# Computed interface changes in a nanobody against a DUF5626 family protein

## The surface and the starting binder

The surface covered by the binder is a patch of strand residues, many of them small or polar, with an aromatic loop residue at its edge. It belongs to a DUF5626 family protein from Lactiplantibacillus, and the sequence used may be a single domain of it.

Target sequence: MCSFTCKARATTHTYSVSEANYSWSASYKVKVVKNKIVKISNVKLHSFTGKIIGYSTAHNAKKATLTIVKSYKIVRTRIRLIATFSHGSLHVKAS

The binder is a nanobody of 113 residues, numbered sequentially along the chain.

Starting design: QVQLQESGGGLVQPGGSLRLSCAASGTSSSSPAMGWYRQAPGKERELVASIFRYYPPRYAESVEGRFTISRDNVKNTLYLQMNSLKPEDTAMYYCRDFRYFSWGQGTQVTVSS

Computed backbone of the complex, before any changes:
Amino acid sequence: MCSFTCKARATTHTYSVSEANYSWSASYKVKVVKNKIVKISNVKLHSFTGKIIGYSTAHNAKKATLTIVKSYKIVRTRIRLIATFSHGSLHVKAS
Amino acid sequence: QVQLQESGGGLVQPGGSLRLSCAASGTSSSSPAMGWYRQAPGKERELVASIFRYYPPRYAESVEGRFTISRDNVKNTLYLQMNSLKPEDTAMYYCRDFRYFSWGQGTQVTVSS
Repeated sequence: MCSFTCKARATTHTYSVSEANYSWSASYKVKVVKNKIVKISNVKLHSFTGKIIGYSTAHNAKKATLTIVKSYKIVRTRIRLIATFSHGSLHVKAS
Repeated sequence: QVQLQESGGGLVQPGGSLRLSCAASGTSSSSPAMGWYRQAPGKERELVASIFRYYPPRYAESVEGRFTISRDNVKNTLYLQMNSLKPEDTAMYYCRDFRYFSWGQGTQVTVSS
């Protein structure tokens, strides 16, 4: 039972999402209000091999995605750093 | 709150040597990727050297052969050995963590006769 300070969904949290490997590193912030993703911010990128030629972000209430396009030599690759919100926590993967 | 802390800067004559240190603490203690940047007066901050885990380090052309980046994973400390220093190496030197994109406060290196 909640006393007088308990709210059903009245929490605001900012999560940091980051990943690094030999080829690249990236981070961004995800703002969650009432268990819904409302904002992506503070995107930071670095390429250790080749060049980042573009990026974009998108989100819905449960998922945030940073898409990065890299060029190395003659190869372009698309990288996604994905954060999924469920059960009060954020789960991160890169593809 | 834990930060990156640089040390080892100072005044040195041309041809001299300095060793910079960057202590990493807190959640950044095992960052896989770190580097050194510098910013000279009137210039943009530039990457000088970087290292990712056990891969070979990378250097800016202007410092290759003279500077050596290394790290001590037990102490969570990044080093920059700077040899054959030149007046154009004069700058504020910054440590950076590429996992969390953190910066240190910087340490001044001044090379002048």

Structures and outcomes alike were computed, not measured: each effect on binding was inferred from how a structure prediction model rated the interface.

In the starting model, the CDR3 residue Phe101 lay across target residues Ser25 to Ser27 and Lys44 to His46. Its neighbor Phe98 contacted target His46 and Phe48 and made a backbone hydrogen bond to Ser25, while Arg99 hydrogen-bonded to Ser18 and formed a salt bridge with Glu19. From CDR2, Phe52 contacted target Asn21 and Tyr22, Tyr55 contacted Tyr22, and Arg58 packed against Phe48 and hydrogen-bonded to its backbone. Ala33 in CDR1 also touched Phe48. Each variant below was compared with the working design, meaning the best design up to that point.

## Ala33→Val + Tyr55→Met

One would expect the Ala33→Val + Tyr55→Met variant to bind the target far more tightly than the starting design. Ala33 had touched only target Phe48; Val33 reached Ala20 and Asn21 as well. Met55 kept the contact with Tyr22 that Tyr55 had made. Nearby, Phe52 gained Phe48 but lost Asn21. The larger nonpolar side chain at 33 probably helped, but the two changes came together and their shares cannot be separated. Both entered the working design.

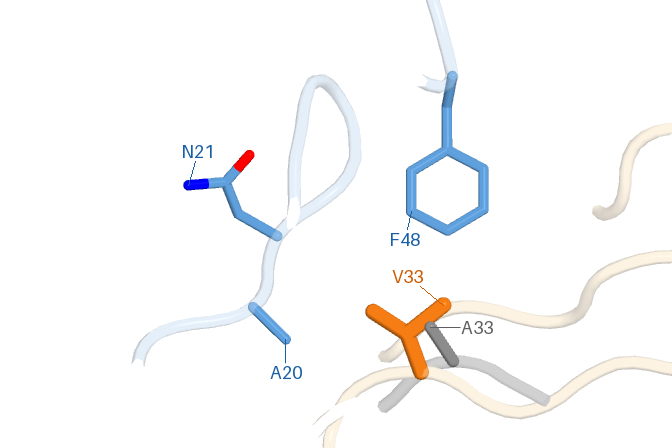
Close-up of Ala33→Val with target residues Ala20, Asn21 and Phe48; the old side chain is gray, the new one orange and the target blue. Throughout, dashed lines are the polar contacts of just the one model drawn; only those that persist from model to model count as bonds in the text.

## Phe52→Ser

As a variant of the working design, Phe52→Ser was predicted to be a much weaker binder of the target. Phe52, in CDR2, had packed against target Tyr22 and Phe48. With serine there, the model gave no placement reliable enough to interpret. A small polar side chain probably could not replace the aromatic surface that phenylalanine offered to two aromatic target residues. Phe52 was kept.

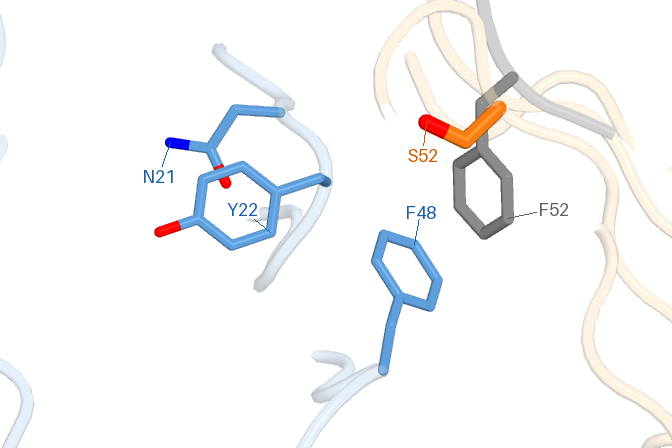
Close-up of Phe52→Ser with target residues Asn21, Tyr22 and Phe48.

## Tyr100→Trp

The next binder carried Tyr100→Trp, which was predicted to outperform the working design in binding the target. Tyr100, in CDR3, had made no lasting contact with the target, whereas Trp100 packed against Ser16 and Ser18. The larger aromatic side chain probably added contact area where there had been none. Trp100 joined the working design.

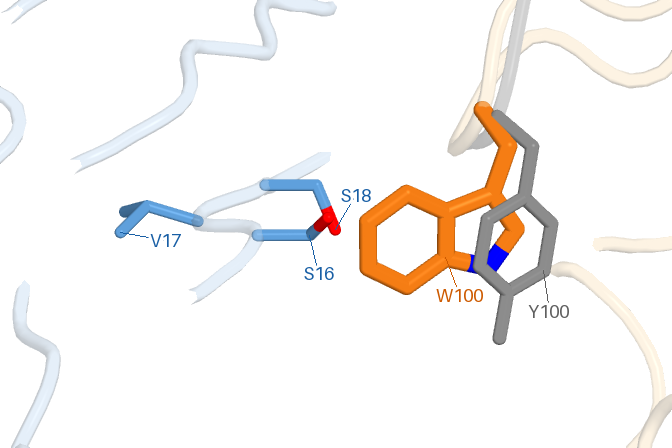
Close-up of Tyr100→Trp with target residues Ser16, Val17 and Ser18.

## Phe101→Trp

The Phe101→Trp variant was judged likely to bind the target less avidly than the working design. Trp101 kept every contact of Phe101, from Ser25 to Ser27 and from Lys44 to His46, and added hydrogen bonds to Ser25 and Ser27. Arg99 also gained contacts with Ser18 and Glu19. Trp100, however, lost its packing on Ser16 and Ser18. The extra bulk at 101 may have disturbed its neighbor at a cost the new contacts did not repay. Phe101 stayed.

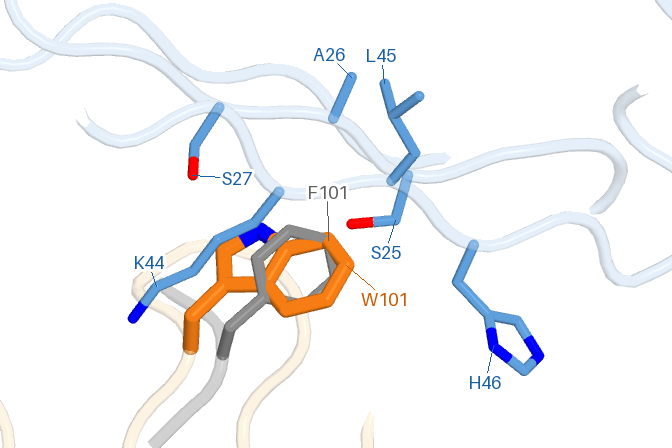
Close-up of Phe101→Trp with target residues Ser25, Ala26, Ser27, Lys44, Leu45 and His46.

## Ser50→Leu + Arg58→Phe

It was the Ser50→Leu + Arg58→Phe variant whose binding was assessed next, and that binding was predicted to be far weaker than that of the working design. Both positions are in CDR2. Ser50 had packed against target Phe48, while Arg58 had packed against Tyr22, hydrogen-bonded to it, and hydrogen-bonded to the backbone of Phe48. The variant had no dependable pose from which to read new contacts. Phenylalanine cannot make the side-chain hydrogen bonds of arginine, which may have contributed, but the pair does not show which change did the harm. Neither was adopted.

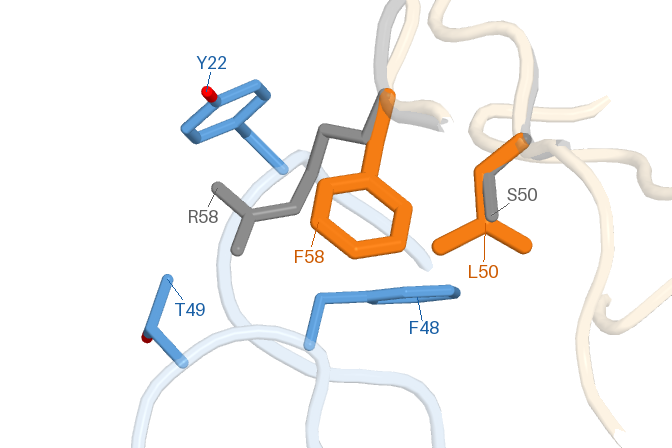
Close-up of Arg58→Phe and Ser50→Leu, with the variant laid onto the earlier design's pose, and target residues Tyr22, Phe48 and Thr49.

## Met55→Phe

One would expect the Met55→Phe variant to bind the target about as tightly as the working design. Met55, in CDR2, had packed against target Tyr22, and Phe55 did the same. Both side chains are large and nonpolar, so either probably satisfied this contact. Met55 was retained.

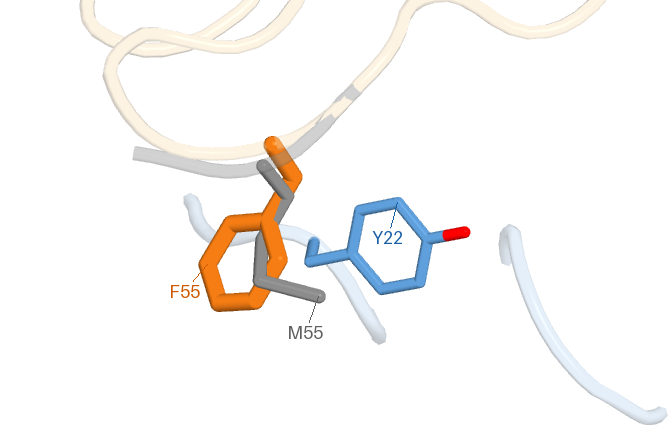
Close-up of Met55→Phe with target residue Tyr22.

## Arg99→Tyr

As a variant of the working design, Arg99→Tyr was predicted to be a stronger binder of the target. By this stage Arg99, in CDR3, was modelled with a hydrogen bond to Ser18 but no longer with the salt bridge to Glu19. Tyr99 made a backbone hydrogen bond to Ser18 and packed against Ser18, Glu19 and Ala20. The broader packing of an aromatic ring probably outweighed what the charged side chain had offered. Tyr99 was carried forward.

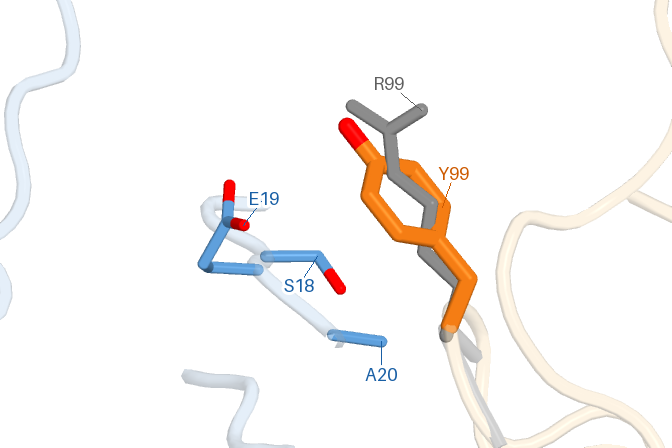
Close-up of Arg99→Tyr with target residues Ser18, Glu19 and Ala20.

## Met55→Phe + Phe101→Ile

The next binder carried Met55→Phe + Phe101→Ile, which was predicted to fall far short of the working design in binding the target. Phe55 still packed against Tyr22, but Ile101 touched only Ser27 of the six target residues that Phe101 had covered. Trp100 also lost Ser16. Arg58 gained a hydrogen bond to the backbone of Phe48, and Phe98 gained contact with Ser25. Since Met55→Phe alone had made little difference in an earlier background, the loss probably came mainly from the smaller, non-aromatic side chain at 101. Neither change was kept.

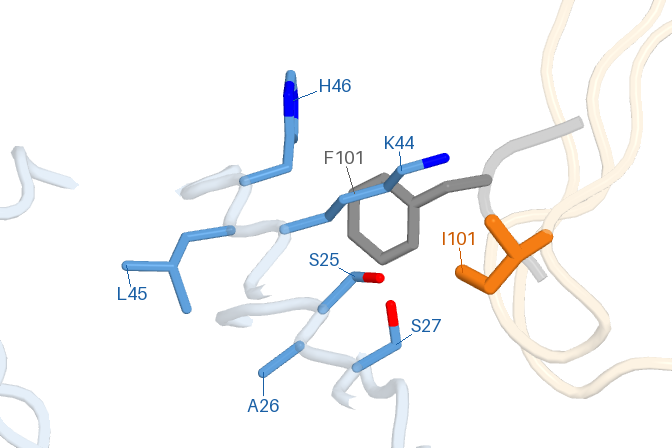
Close-up of Phe101→Ile with target residues Ser25, Ala26, Ser27, Lys44, Leu45 and His46.

## Val33→Tyr

The Val33→Tyr variant was judged likely to bind the target far less avidly than the working design. Val33, in CDR1, had packed against target Ala20, Asn21 and Phe48. No trustworthy pose was obtained with tyrosine, so its contacts could not be compared. The much larger side chain may not have fitted the space that valine filled. Val33 was kept.

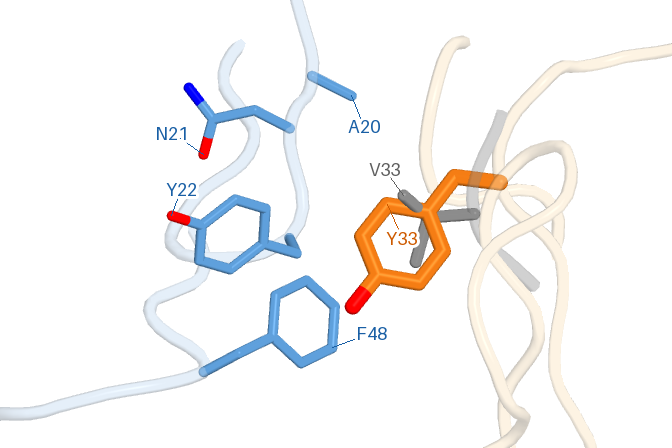
Close-up of Val33→Tyr with target residues Ala20, Asn21, Tyr22 and Phe48.

## Tyr99→Phe

It was the Tyr99→Phe variant whose binding was assessed next, and that binding was predicted to be on par with that of the working design. Phe99 preserved the backbone hydrogen bond to Ser18 and the packing on Ser18, Glu19 and Ala20. The two side chains differ only by a hydroxyl group, which therefore seemed to matter little here. Tyr99 remained.

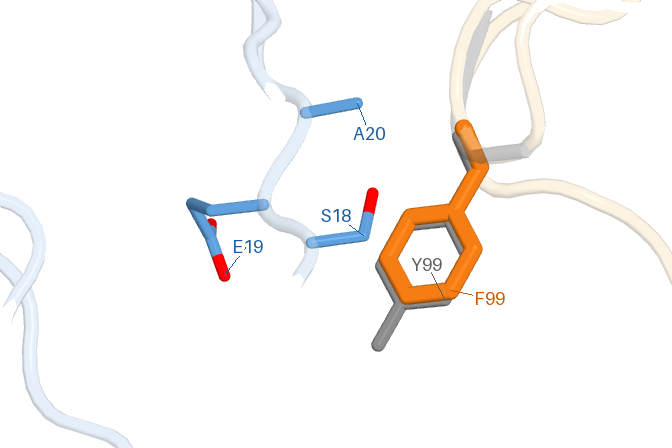
Close-up of Tyr99→Phe with target residues Ser18, Glu19 and Ala20.

## Phe101→Leu

One would expect the Phe101→Leu variant to bind the target far more weakly than the working design. Phe101 had spanned Ser25 to Ser27 and Lys44 to His46; with leucine, the model did not settle on a pose that could be trusted. Leucine is nonpolar but smaller and not aromatic, and probably could not cover the same surface. Phe101 stayed.

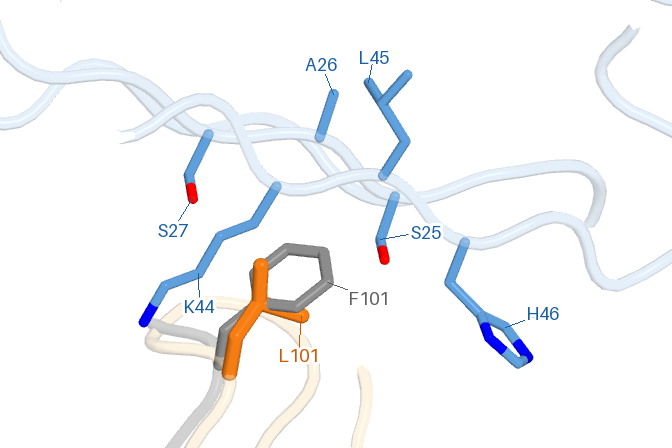
Close-up of Phe101→Leu with target residues Ser25, Ala26, Ser27, Lys44, Leu45 and His46.

## Ser29→Asp

As a variant of the working design, Ser29→Asp was predicted to be an equally effective binder of the target. Position 29, in CDR1, had no lasting target contact with either residue. Trp100 lost its contact with Ser16, without a noticeable predicted penalty. The added negative charge probably lay too far from the target to matter much. Ser29 was retained.

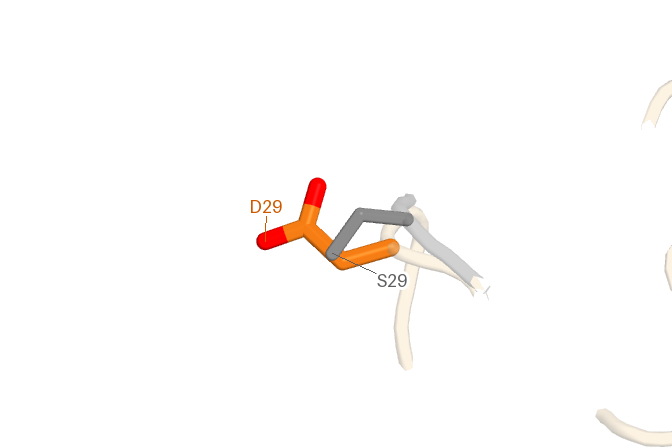
Close-up of Ser29→Asp, with no target residue close enough to be drawn.

## Tyr99→Thr

The next binder carried Tyr99→Thr, which was predicted to underperform the working design in binding the target. Thr99 kept the backbone hydrogen bond to Ser18 but lost the packing on Ser18, Glu19 and Ala20. Pro32, in CDR1, also lost Ala20, while Phe98 gained Ser25. The small side chain probably left too little surface against the strand. Tyr99 was kept.

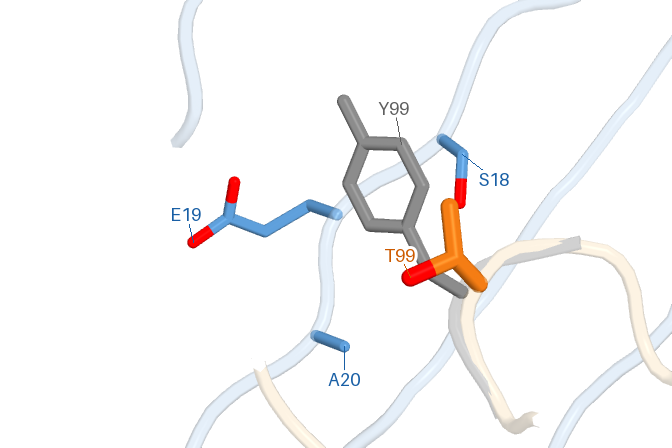
Close-up of Tyr99→Thr with target residues Ser18, Glu19 and Ala20.

## Phe52→Ile

The Phe52→Ile variant was judged likely to bind the target far less avidly than the working design. Phe52 had by now packed against Asn21, Tyr22 and Phe48; Ile52 held only Tyr22. In CDR1, Pro32 lost Ala20, and Val33 lost both Ala20 and Asn21. A nonpolar side chain alone was apparently not enough, probably because isoleucine lacks the size and aromatic face of phenylalanine. Phe52 stayed.

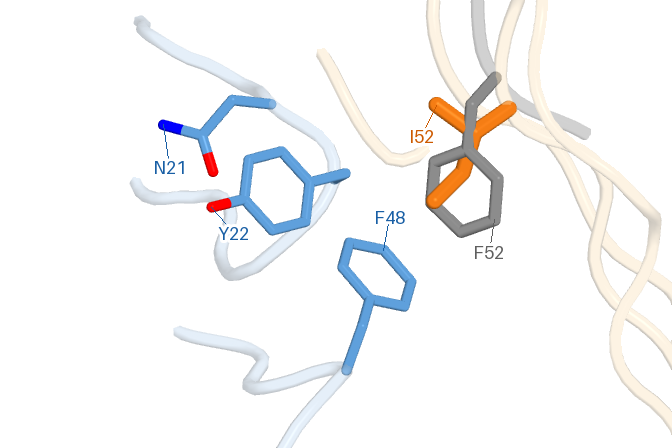
Close-up of Phe52→Ile with target residues Asn21, Tyr22 and Phe48.

## Phe98→Tyr

It was the Phe98→Tyr variant whose binding was assessed next, and that binding was predicted to be far weaker than that of the working design. Tyr98, in CDR3, retained the backbone hydrogen bond to Ser25 and the packing on His46 and Phe48. The contacts therefore do not explain the drop. Phe98 was kept.

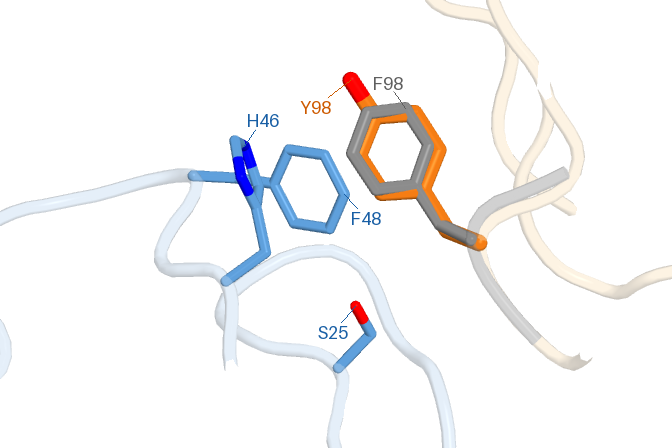
Close-up of Phe98→Tyr with target residues Ser25, His46 and Phe48.

## Pro56→Thr + Arg58→Leu

One would expect the Pro56→Thr + Arg58→Leu variant to bind the target far more weakly than the working design. In CDR2, position 56 only grazed target Tyr22 before and after. Leu58 still packed against Tyr22 but lost the hydrogen bond Arg58 had made to it. Tyr99 gained a hydrogen bond to the backbone of Ser18, whereas Pro32 lost Ala20 and Val33 lost Ala20 and Asn21. The missing hydrogen bond may have contributed, though the paired changes leave the cause open. Neither was adopted.

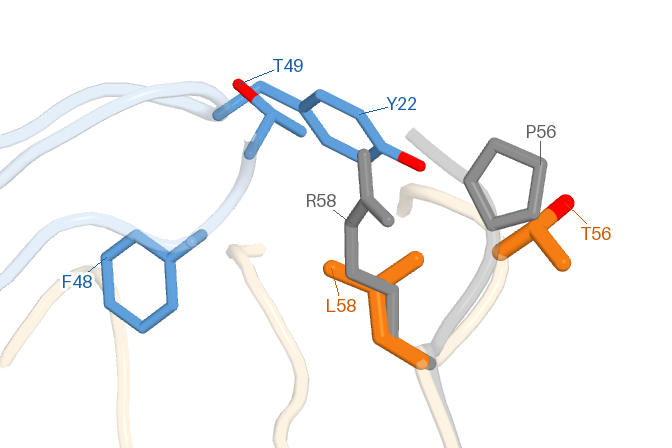
Close-up of Arg58→Leu and Pro56→Thr with target residues Tyr22, Phe48 and Thr49.

## The best design

The best design overall was the one carrying Ala33→Val, Tyr55→Met, Arg99→Tyr and Tyr100→Trp. It was predicted to bind far more strongly than the starting design, with moderate confidence in its modelled interface.

Final design: QVQLQESGGGLVQPGGSLRLSCAASGTSSSSPVMGWYRQAPGKERELVASIFRYMPPRYAESVEGRFTISRDNVKNTLYLQMNSLKPEDTAMYYCRDFYWFSWGQGTQVTVSS

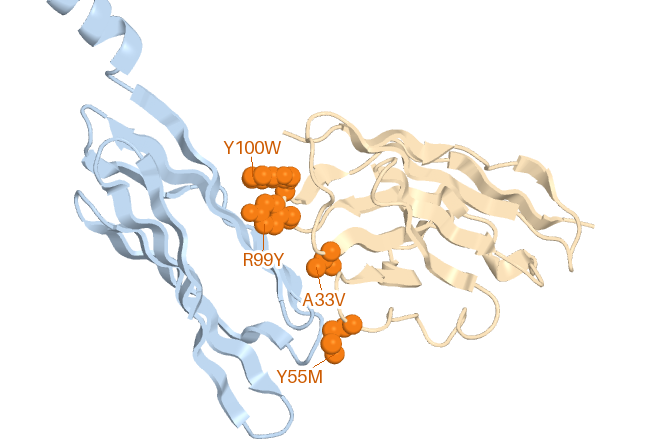
The whole final complex, with the target pale blue, the binder pale orange and the side chains that differ from the start shown as orange spheres.

## What this target wants from a binder

The predictions favor an aromatic CDR3 fitted closely to the strands. Position 101 is best left as phenylalanine: tryptophan was predicted to be weaker, and leucine much weaker, as was isoleucine in a paired change. Position 98 also favors phenylalanine over tyrosine, for reasons the contacts do not reveal. Position 99 needs an aromatic ring against Ser18, Glu19 and Ala20; tyrosine and phenylalanine served equally, and arginine and threonine less well. Tryptophan is favored over tyrosine at 100.

In CDR2, phenylalanine at 52 should be preserved, since neither serine nor isoleucine replaced it. Position 55 accepts methionine or phenylalanine against Tyr22. Arginine at 58 and serine at 50 are prudent to keep, although their replacements were tried only in pairs. In CDR1, valine suits position 33 and tyrosine does not, while the benefit of valine over alanine remains tied to the change at 55. Position 29 appears indifferent to the one change tried.

The main things to avoid are shrinking the aromatic residues at 52, 99 and 101, and adding bulk at 33 or 101. Keeping a contact was no guarantee of keeping predicted affinity, as position 98 showed.